User: The target is an inhibitor I9 domain-containing protein from Saccharomycetales.

Target sequence: MSEKKTFIVTLKENCSDPAVAKFKEGIKAVGGEIQHEYSLIKGFSVKLPSLHVDSLLHKNENVATVEEDQQVHTQ

Starting minibinder: SNSEAELAREIDIANSMVDMMALLVEENPDETEYIEEAASNFRRSLRKLSPEVLRSAKERARNIKDEKARELVLRAVEEVLAEKQ

Co-folded model of the target and the binder:
Amino acid sequence: MSEKKTFIVTLKENCSDPAVAKFKEGIKAVGGEIQHEYSLIKGFSVKLPSLHVDSLLHKNENVATVEEDQQVHTQ
Amino acid sequence: SNSEAELAREIDIANSMVDMMALLVEENPDETEYIEEAASNFRRSLRKLSPEVLRSAKERARNIKDEKARELVLRAVEEVLAEKQ
Repeated sequence: MSEKKTFIVTLKENCSDPAVAKFKEGIKAVGGEIQHEYSLIKGFSVKLPSLHVDSLLHKNENVATVEEDQQVHTQ
Repeated sequence: SNSEAELAREIDIANSMVDMMALLVEENPDETEYIEEAASNFRRSLRKLSPEVLRSAKERARNIKDEKARELVLRAVEEVLAEKQ
């Protein structure tokens, strides 16, 4: 199985509400999980197999940024 | 009308699901096990859609250029559509 990782994804500011819905449903349709939707920006925490990140997130026309949500162990 | 607008939105969503599943297959041709898991989730999502929306998704899937992706996605849509008829 591909390891699933969490990514912080923001959509472009001009992204319409229907386009946001299409993004969320598309991610879920391929087994991704929307873990959190941020209220102040058009952004999500998504969990999905890392093998798919470039094709599903970086190449999506409505996506502005993608960053892996890595936990840094400071102890 | 609301019914026509809602149908158009559902079709747009279904087309996005088709495109995203196809892109998964195209970009990861050797990841058979993971593609099959994604395809299982794809079929589950398709089962929530009406036959009318699924027929639109079928036409979208027929236009996928990559043969492997087209075969996998089209098969999934056809299987779900057959379950509802």

All structures and binding outcomes here are computed predictions, untested by experiment.

Binder Tyr34, in helix 2, touches target Met1, Ser2 and Leu51 and hydrogen-bonds to the Ser2 backbone. What does Tyr34Ile do?

Expert: Predicted affinity is essentially unchanged, so the starting design stays. Isoleucine still meets target Ser2 and Leu51 but loses Met1 and the hydrogen bond. Those interactions may be dispensable, although contacts also shift elsewhere.

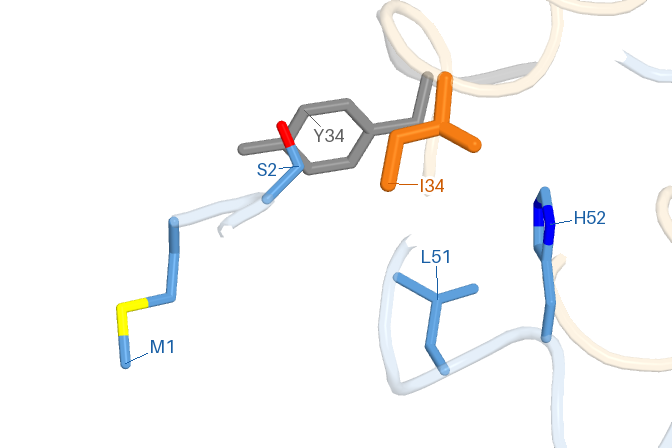
Tyr34Ile beside target Met1, Ser2, Leu51 and His52, with the old side chain gray, the new one orange and target residues blue. Only one of the repeated predictions is pictured each time, with dashes for its possible hydrogen bonds; the description keeps to bonds found in a majority of the models.

User: In binder helix 1, Met20 lies against target Gly26, Ile27 and Leu56, and Leu23 against target Ser55. What about Met20Asn with Leu23Thr?

Expert: Predicted affinity decreases sharply, and the binder cannot be placed reliably. Shorter, polar side chains probably cover this largely nonpolar patch poorly, though the two effects cannot be separated.

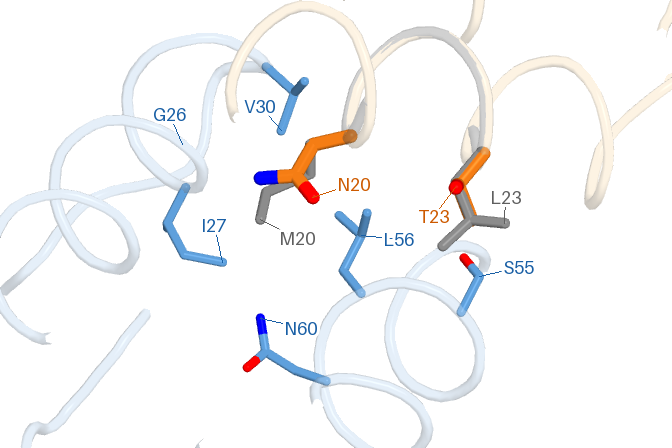
Met20Asn and Leu23Thr laid onto the earlier pose, near target Gly26, Ile27, Ser55 and Leu56.

User: Binder loop residue Asn28 grazes target Leu51, His52 and Ser55, while Glu33 in helix 2 grazes target Met1. How does Asn28Tyr with Glu33Leu fare?

Expert: Predicted affinity decreases. No dependable binding arrangement emerges, so the contacts offer no explanation.

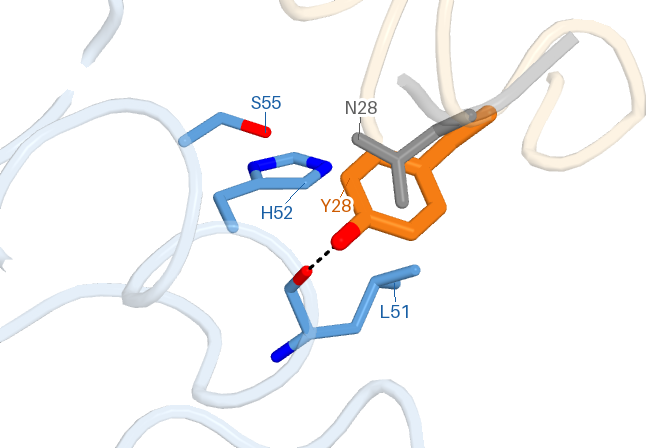
Asn28Tyr beside target Leu51, His52 and Ser55.

User: Suppose the same asparagine changes through Asn28Trp, together with Phe42Trp in helix 2? Binder Phe42 shares a backbone-to-backbone hydrogen bond with target Ala29.

Expert: There is a large decrease in predicted affinity, and the binder's position becomes uncertain. Tryptophan could make the same backbone bond, so bulk at either site is a more plausible cause.

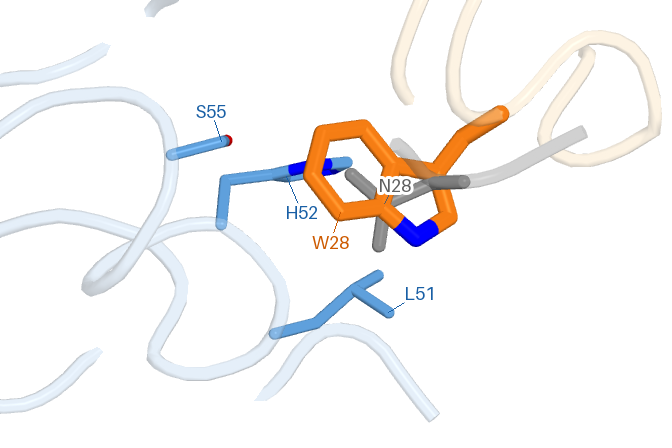
Asn28Trp beside target Leu51, His52 and Ser55.

User: Binder Asp12, in helix 1, only brushes target Lys22. What if Asp12Tyr is paired with Asn28Ile in the loop?

Expert: This design's predicted affinity decreases, with no trustworthy placement. Losing a negative charge near the lysine may contribute, but so may the loop mutation.

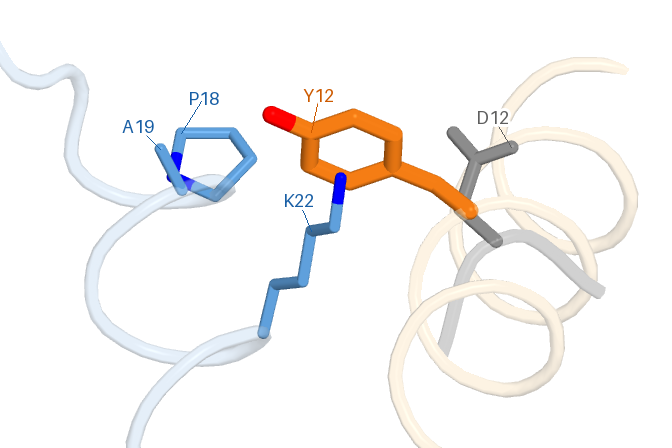
Asp12Tyr beside target Pro18, Ala19 and Lys22.

User: And Asp12Gln alone, next to that same target lysine?

Expert: Predicted affinity decreases steeply, leaving the complex poorly defined. Both replacements of binder Asp12 remove its charge, which suggests that attraction to target Lys22 matters despite little direct contact.

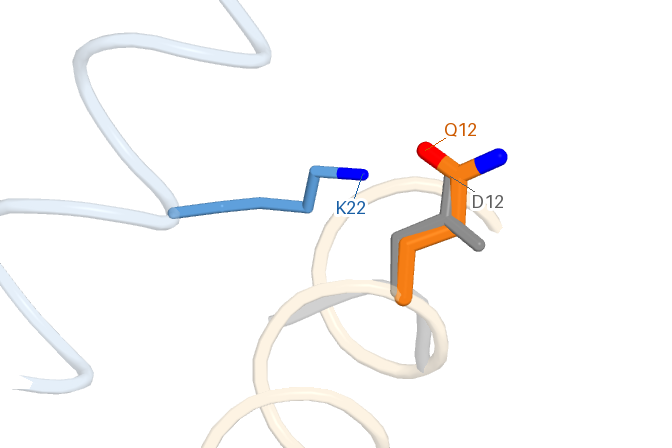
Asp12Gln laid onto the earlier pose, near target Lys22.

User: Binder Glu27, in helix 1, touches target Ser55 and forms a salt bridge with target Lys59. Binder Lys58, in helix 3, has no lasting target contact. What do Glu27Asp and Lys58Arg do?

Expert: Predicted affinity increases, making this the best design so far, and both mutations carry forward. Binder Asp27 keeps the salt bridge and adds a hydrogen bond to target Ser55, while binder Arg58 stays unengaged. Elsewhere on the binder, Met20 gains target Phe23, Asn28 settles against target Leu51, and Leu23 loses target Ser55. The shorter acid may fit better between serine and lysine, though neither mutation is tested alone.

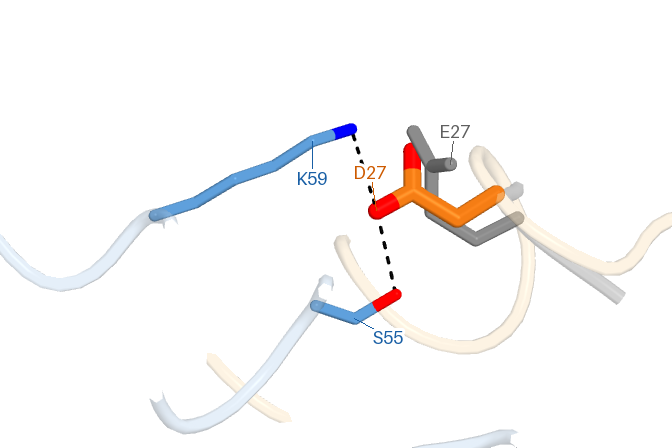
Glu27Asp beside target Ser55 and Lys59.

User: Binder loop residue Glu31 rests on target Leu51, and Ala38 in helix 2 skims target Ala29 and Val30. What about Glu31Trp with Ala38Val?

Expert: Against the best design so far, predicted affinity decreases. The tryptophan reaches target Leu51 and His52 and the valine meets target Val30, but binder Asn28 loses its contact with target Leu51. The added bulk may disturb the fit around the loop.

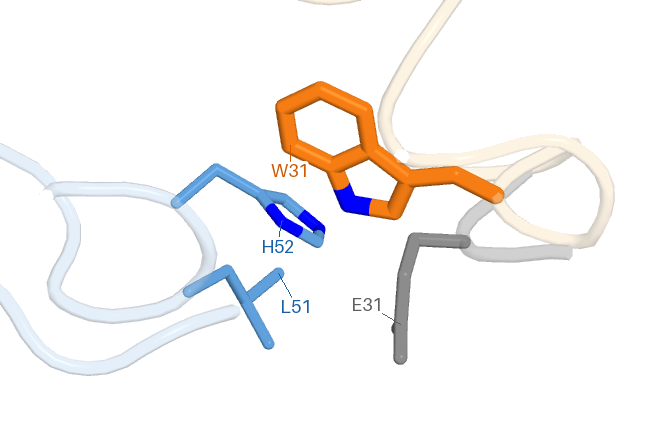
Glu31Trp beside target Leu51 and His52.

User: Binder Asn28 now leans on target Leu51, and Asn41 in helix 2 on target Val30 and Gly31. How does Asn28Val with Asn41Leu compare?

Expert: Predicted affinity decreases greatly, and no reliable complex is modelled. Either asparagine may support local geometry in a way a nonpolar side chain cannot.

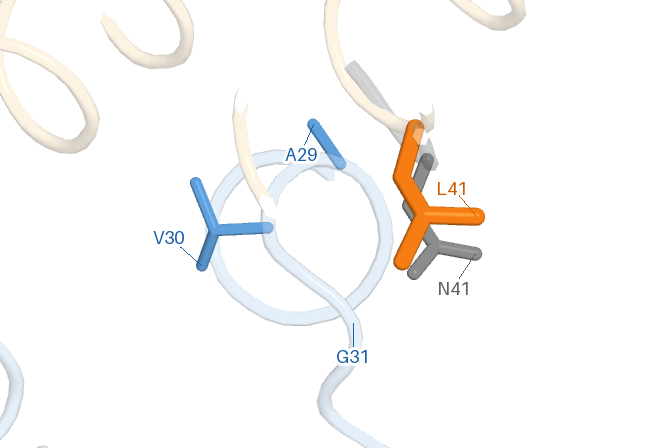
Asn41Leu beside target Ala29, Val30 and Gly31.

User: Binder Leu24, in helix 1, nestles among target Val30, His52 and Leu56. What happens with Leu24Arg?

Expert: A large decrease in predicted affinity follows, with no settled position for the binder. Burying a long, charged side chain in this mostly hydrophobic site is probably costly.

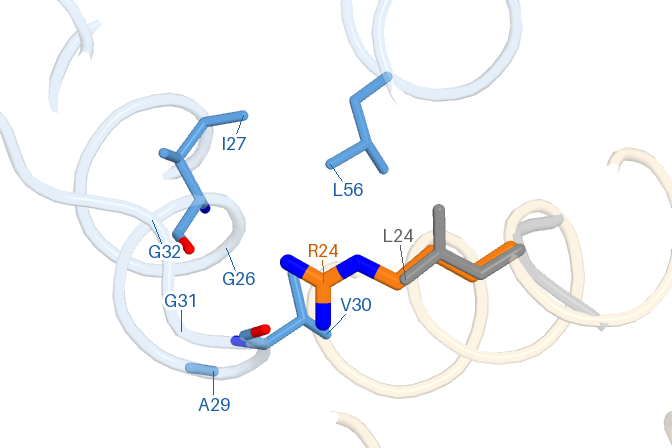
Leu24Arg laid onto the earlier pose, near target Ile27, Val30 and Leu56.

User: In binder helix 1, Glu4 makes no persistent target contact and Met17 touches target Ala29. What about Glu4Ala with Met17Val?

Expert: Predicted affinity increases, and both mutations join the best design so far. The valine still touches target Ala29, and the new alanine stays off the interface. Binder Asp12 gains a salt bridge with target Lys22, and binder Leu23 regains target Ser55. However, binder Ser16 loses a hydrogen bond to the target Lys22 backbone, and binder Met20 loses target Phe23 and Ile27. A smaller residue at position 17 may let the helix settle differently, but the gain belongs to the pair.

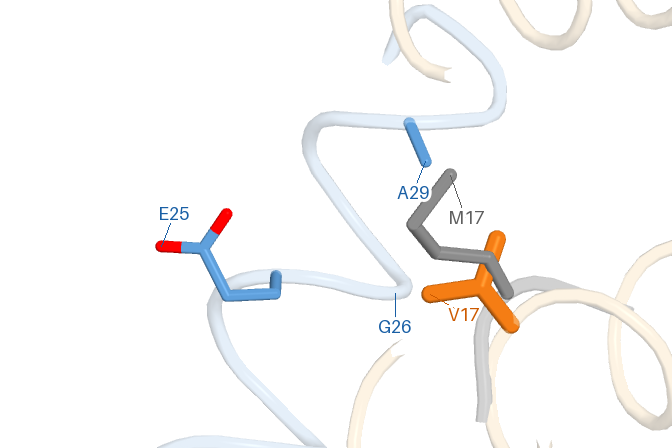
Met17Val beside target Glu25, Gly26 and Ala29.

User: Binder Leu24 touches target Val30, His52 and Leu56, while binder Asp27 bonds with target Ser55 and Lys59. What do Leu24Val and Asp27Tyr give?

Expert: Predicted affinity decreases sharply. The valine keeps target Val30 and Leu56 but misses His52. The tyrosine lies against target Ser55 and Lys59 without the hydrogen bond or salt bridge. Both the shorter reach and the lost polar bonds could contribute.

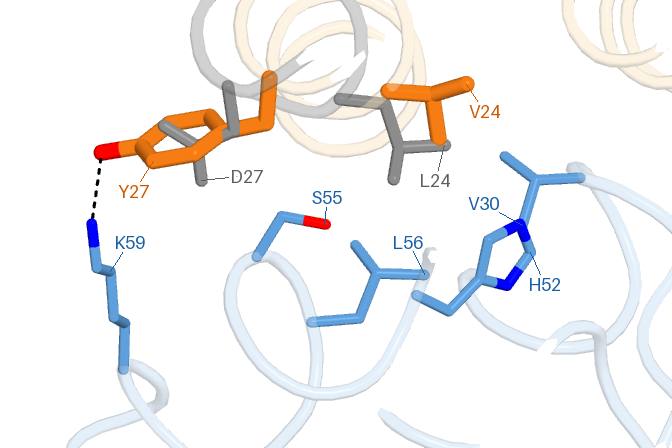
Leu24Val and Asp27Tyr beside target Val30, His52, Ser55, Leu56 and Lys59.

User: What about Leu24Ile at that same site, with Glu31Asp where the binder loop meets target Leu51?

Expert: The decrease in predicted affinity is large, and the binding arrangement is unresolved. Both mutations preserve chemical character, so shape may be responsible: isoleucine branches nearer the backbone, and aspartate is shorter.

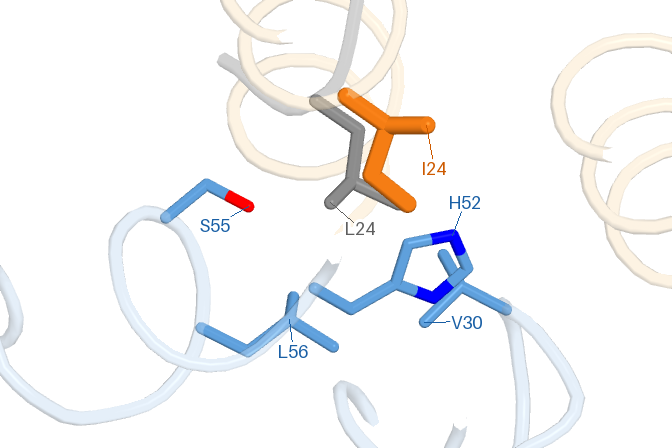
Leu24Ile beside target Val30, His52, Ser55 and Leu56.

User: Binder Phe42 engages target Ala29 through its backbone. What does Phe42Val do alone?

Expert: It greatly decreases predicted affinity, and the binder's placement is doubtful. The backbone contact does not explain this. The ring may support the binder's own fold, or valine may suit the helix poorly.

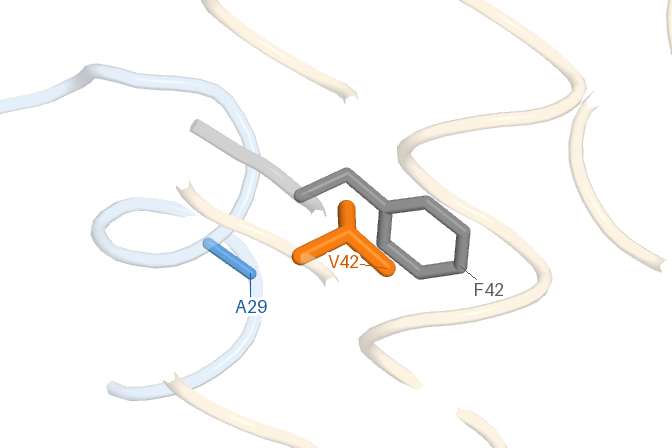
Phe42Val beside target Ala29.

User: With binder Leu24 against target Val30, His52 and Leu56, and binder Glu31 against target Leu51, how do Leu24Ser and Glu31Tyr fare?

Expert: Predicted affinity decreases. The serine hydrogen-bonds to target His52 but gives up leucine's nonpolar contacts, and the tyrosine finds no stable partner. Binder Val17 also shifts from target Ala29 to Glu25. The new bond probably cannot repay the lost packing.

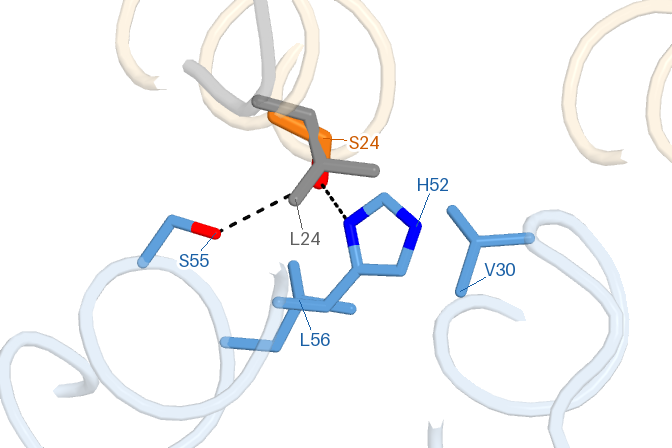
Leu24Ser beside target Val30, His52, Ser55 and Leu56.

User: Binder Met20 currently touches target Gly26 and Leu56. What about Met20Tyr?

Expert: Predicted affinity increases greatly, and this becomes the best design so far. Tyrosine keeps target Gly26 and Leu56, reaches Ile27 and hydrogen-bonds to Asn60. Binder Val17 also picks up target Glu25. Because glycine has no side chain, it likely leaves room for a flat ring against the target helix, with the hydroxyl reaching a polar partner beyond.

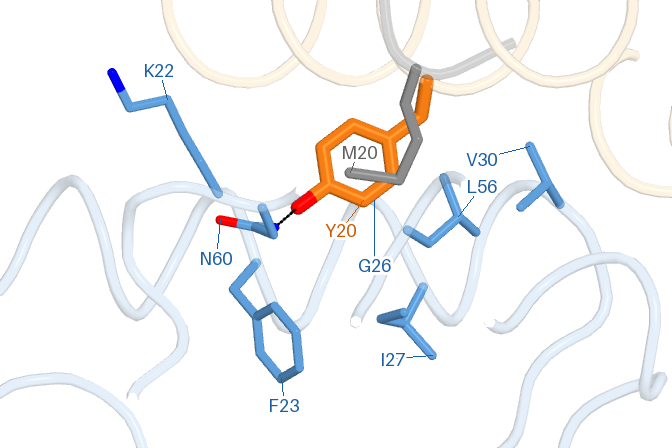
Met20Tyr beside target Gly26, Ile27, Leu56 and Asn60.

User: Binder Leu23 touches target Ser55, and binder Leu24 still meets target Val30, His52 and Leu56. What happens with Leu23Ser and Leu24Ile?

Expert: Predicted affinity decreases steeply, with no convincing bound arrangement. Serine offers less packing surface, and isoleucine may again be a poor shape for position 24, but neither is isolated.

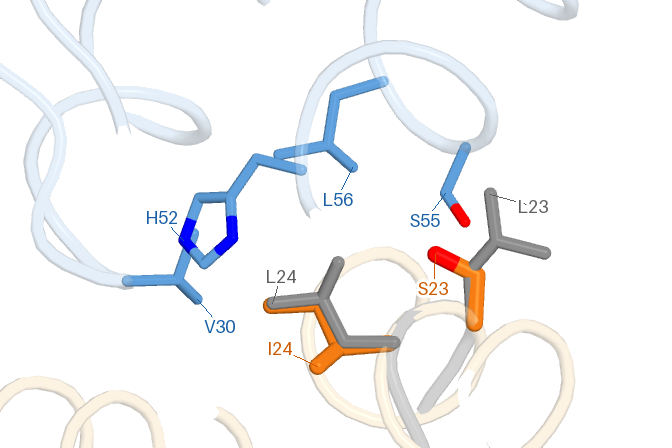
Leu23Ser and Leu24Ile laid onto the earlier pose, near target Val30, His52, Ser55 and Leu56.

User: In binder helix 1, Ser16 touches target Lys22, and Val17 touches target Glu25 and Ala29. What about Ser16Met with Val17Pro?

Expert: The pair brings a large decrease in predicted affinity and an uncertain complex. Proline lacks the backbone hydrogen a helix needs and probably distorts this one, though methionine could also crowd the interface.

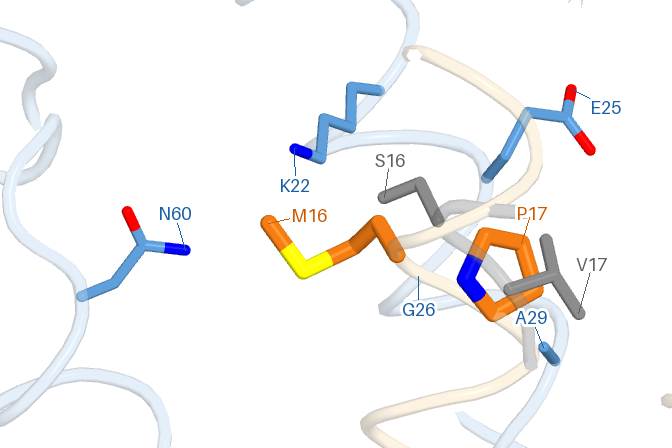
Ser16Met and Val17Pro beside target Lys22, Glu25 and Ala29.

User: Which design is best overall?

Expert: The one carrying Glu4Ala, Met17Val, Met20Tyr, Glu27Asp and Lys58Arg. Its predicted affinity is far above the start's, and its interface is modelled with confidence.

Final sequence: SNSAAELAREIDIANSVVDYMALLVEDNPDETEYIEEAASNFRRSLRKLSPEVLRSARERARNIKDEKARELVLRAVEEVLAEKQ

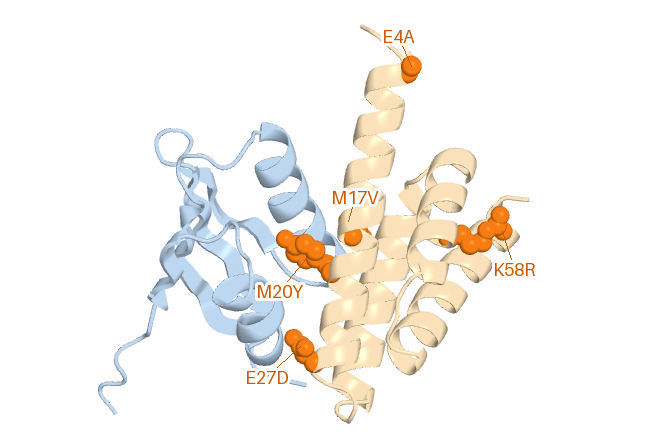
The final complex, with the target pale blue, the binder pale orange and side chains that differ from the start as orange spheres.

User: What does this target want from a binder?

Expert: The predictions favor a helix with a hydrophobic center flanked by acids. At the center, binder Tyr20 covers target Gly26, Ile27 and Leu56 and bonds to Asn60, the clearest gain from one mutation. Binder Leu24 fits against target Val30, His52 and Leu56, with binder Val17, Met21 and Leu23 extending the surface. On the flanks, binder Asp12 pairs with target Lys22, and binder Asp27 with target Ser55 and Lys59.

Beyond that helix, binder Glu31 touches target Leu51, and binder Tyr34 now hydrogen-bonds to target Leu51 and His52, although isoleucine is tolerated there in the starting design. Binder Asn41, Phe42 and Ser45 line the target from Ala29 to Gly31.

The predictions disfavor neutralizing binder Asp12 or replacing binder Leu24 or Phe42. On evidence from paired mutations only, they also disfavor small polar residues at binder positions 20 and 23, losing the acid at 27, hydrophobic or aromatic residues at 28 and 31, and proline within helix 1.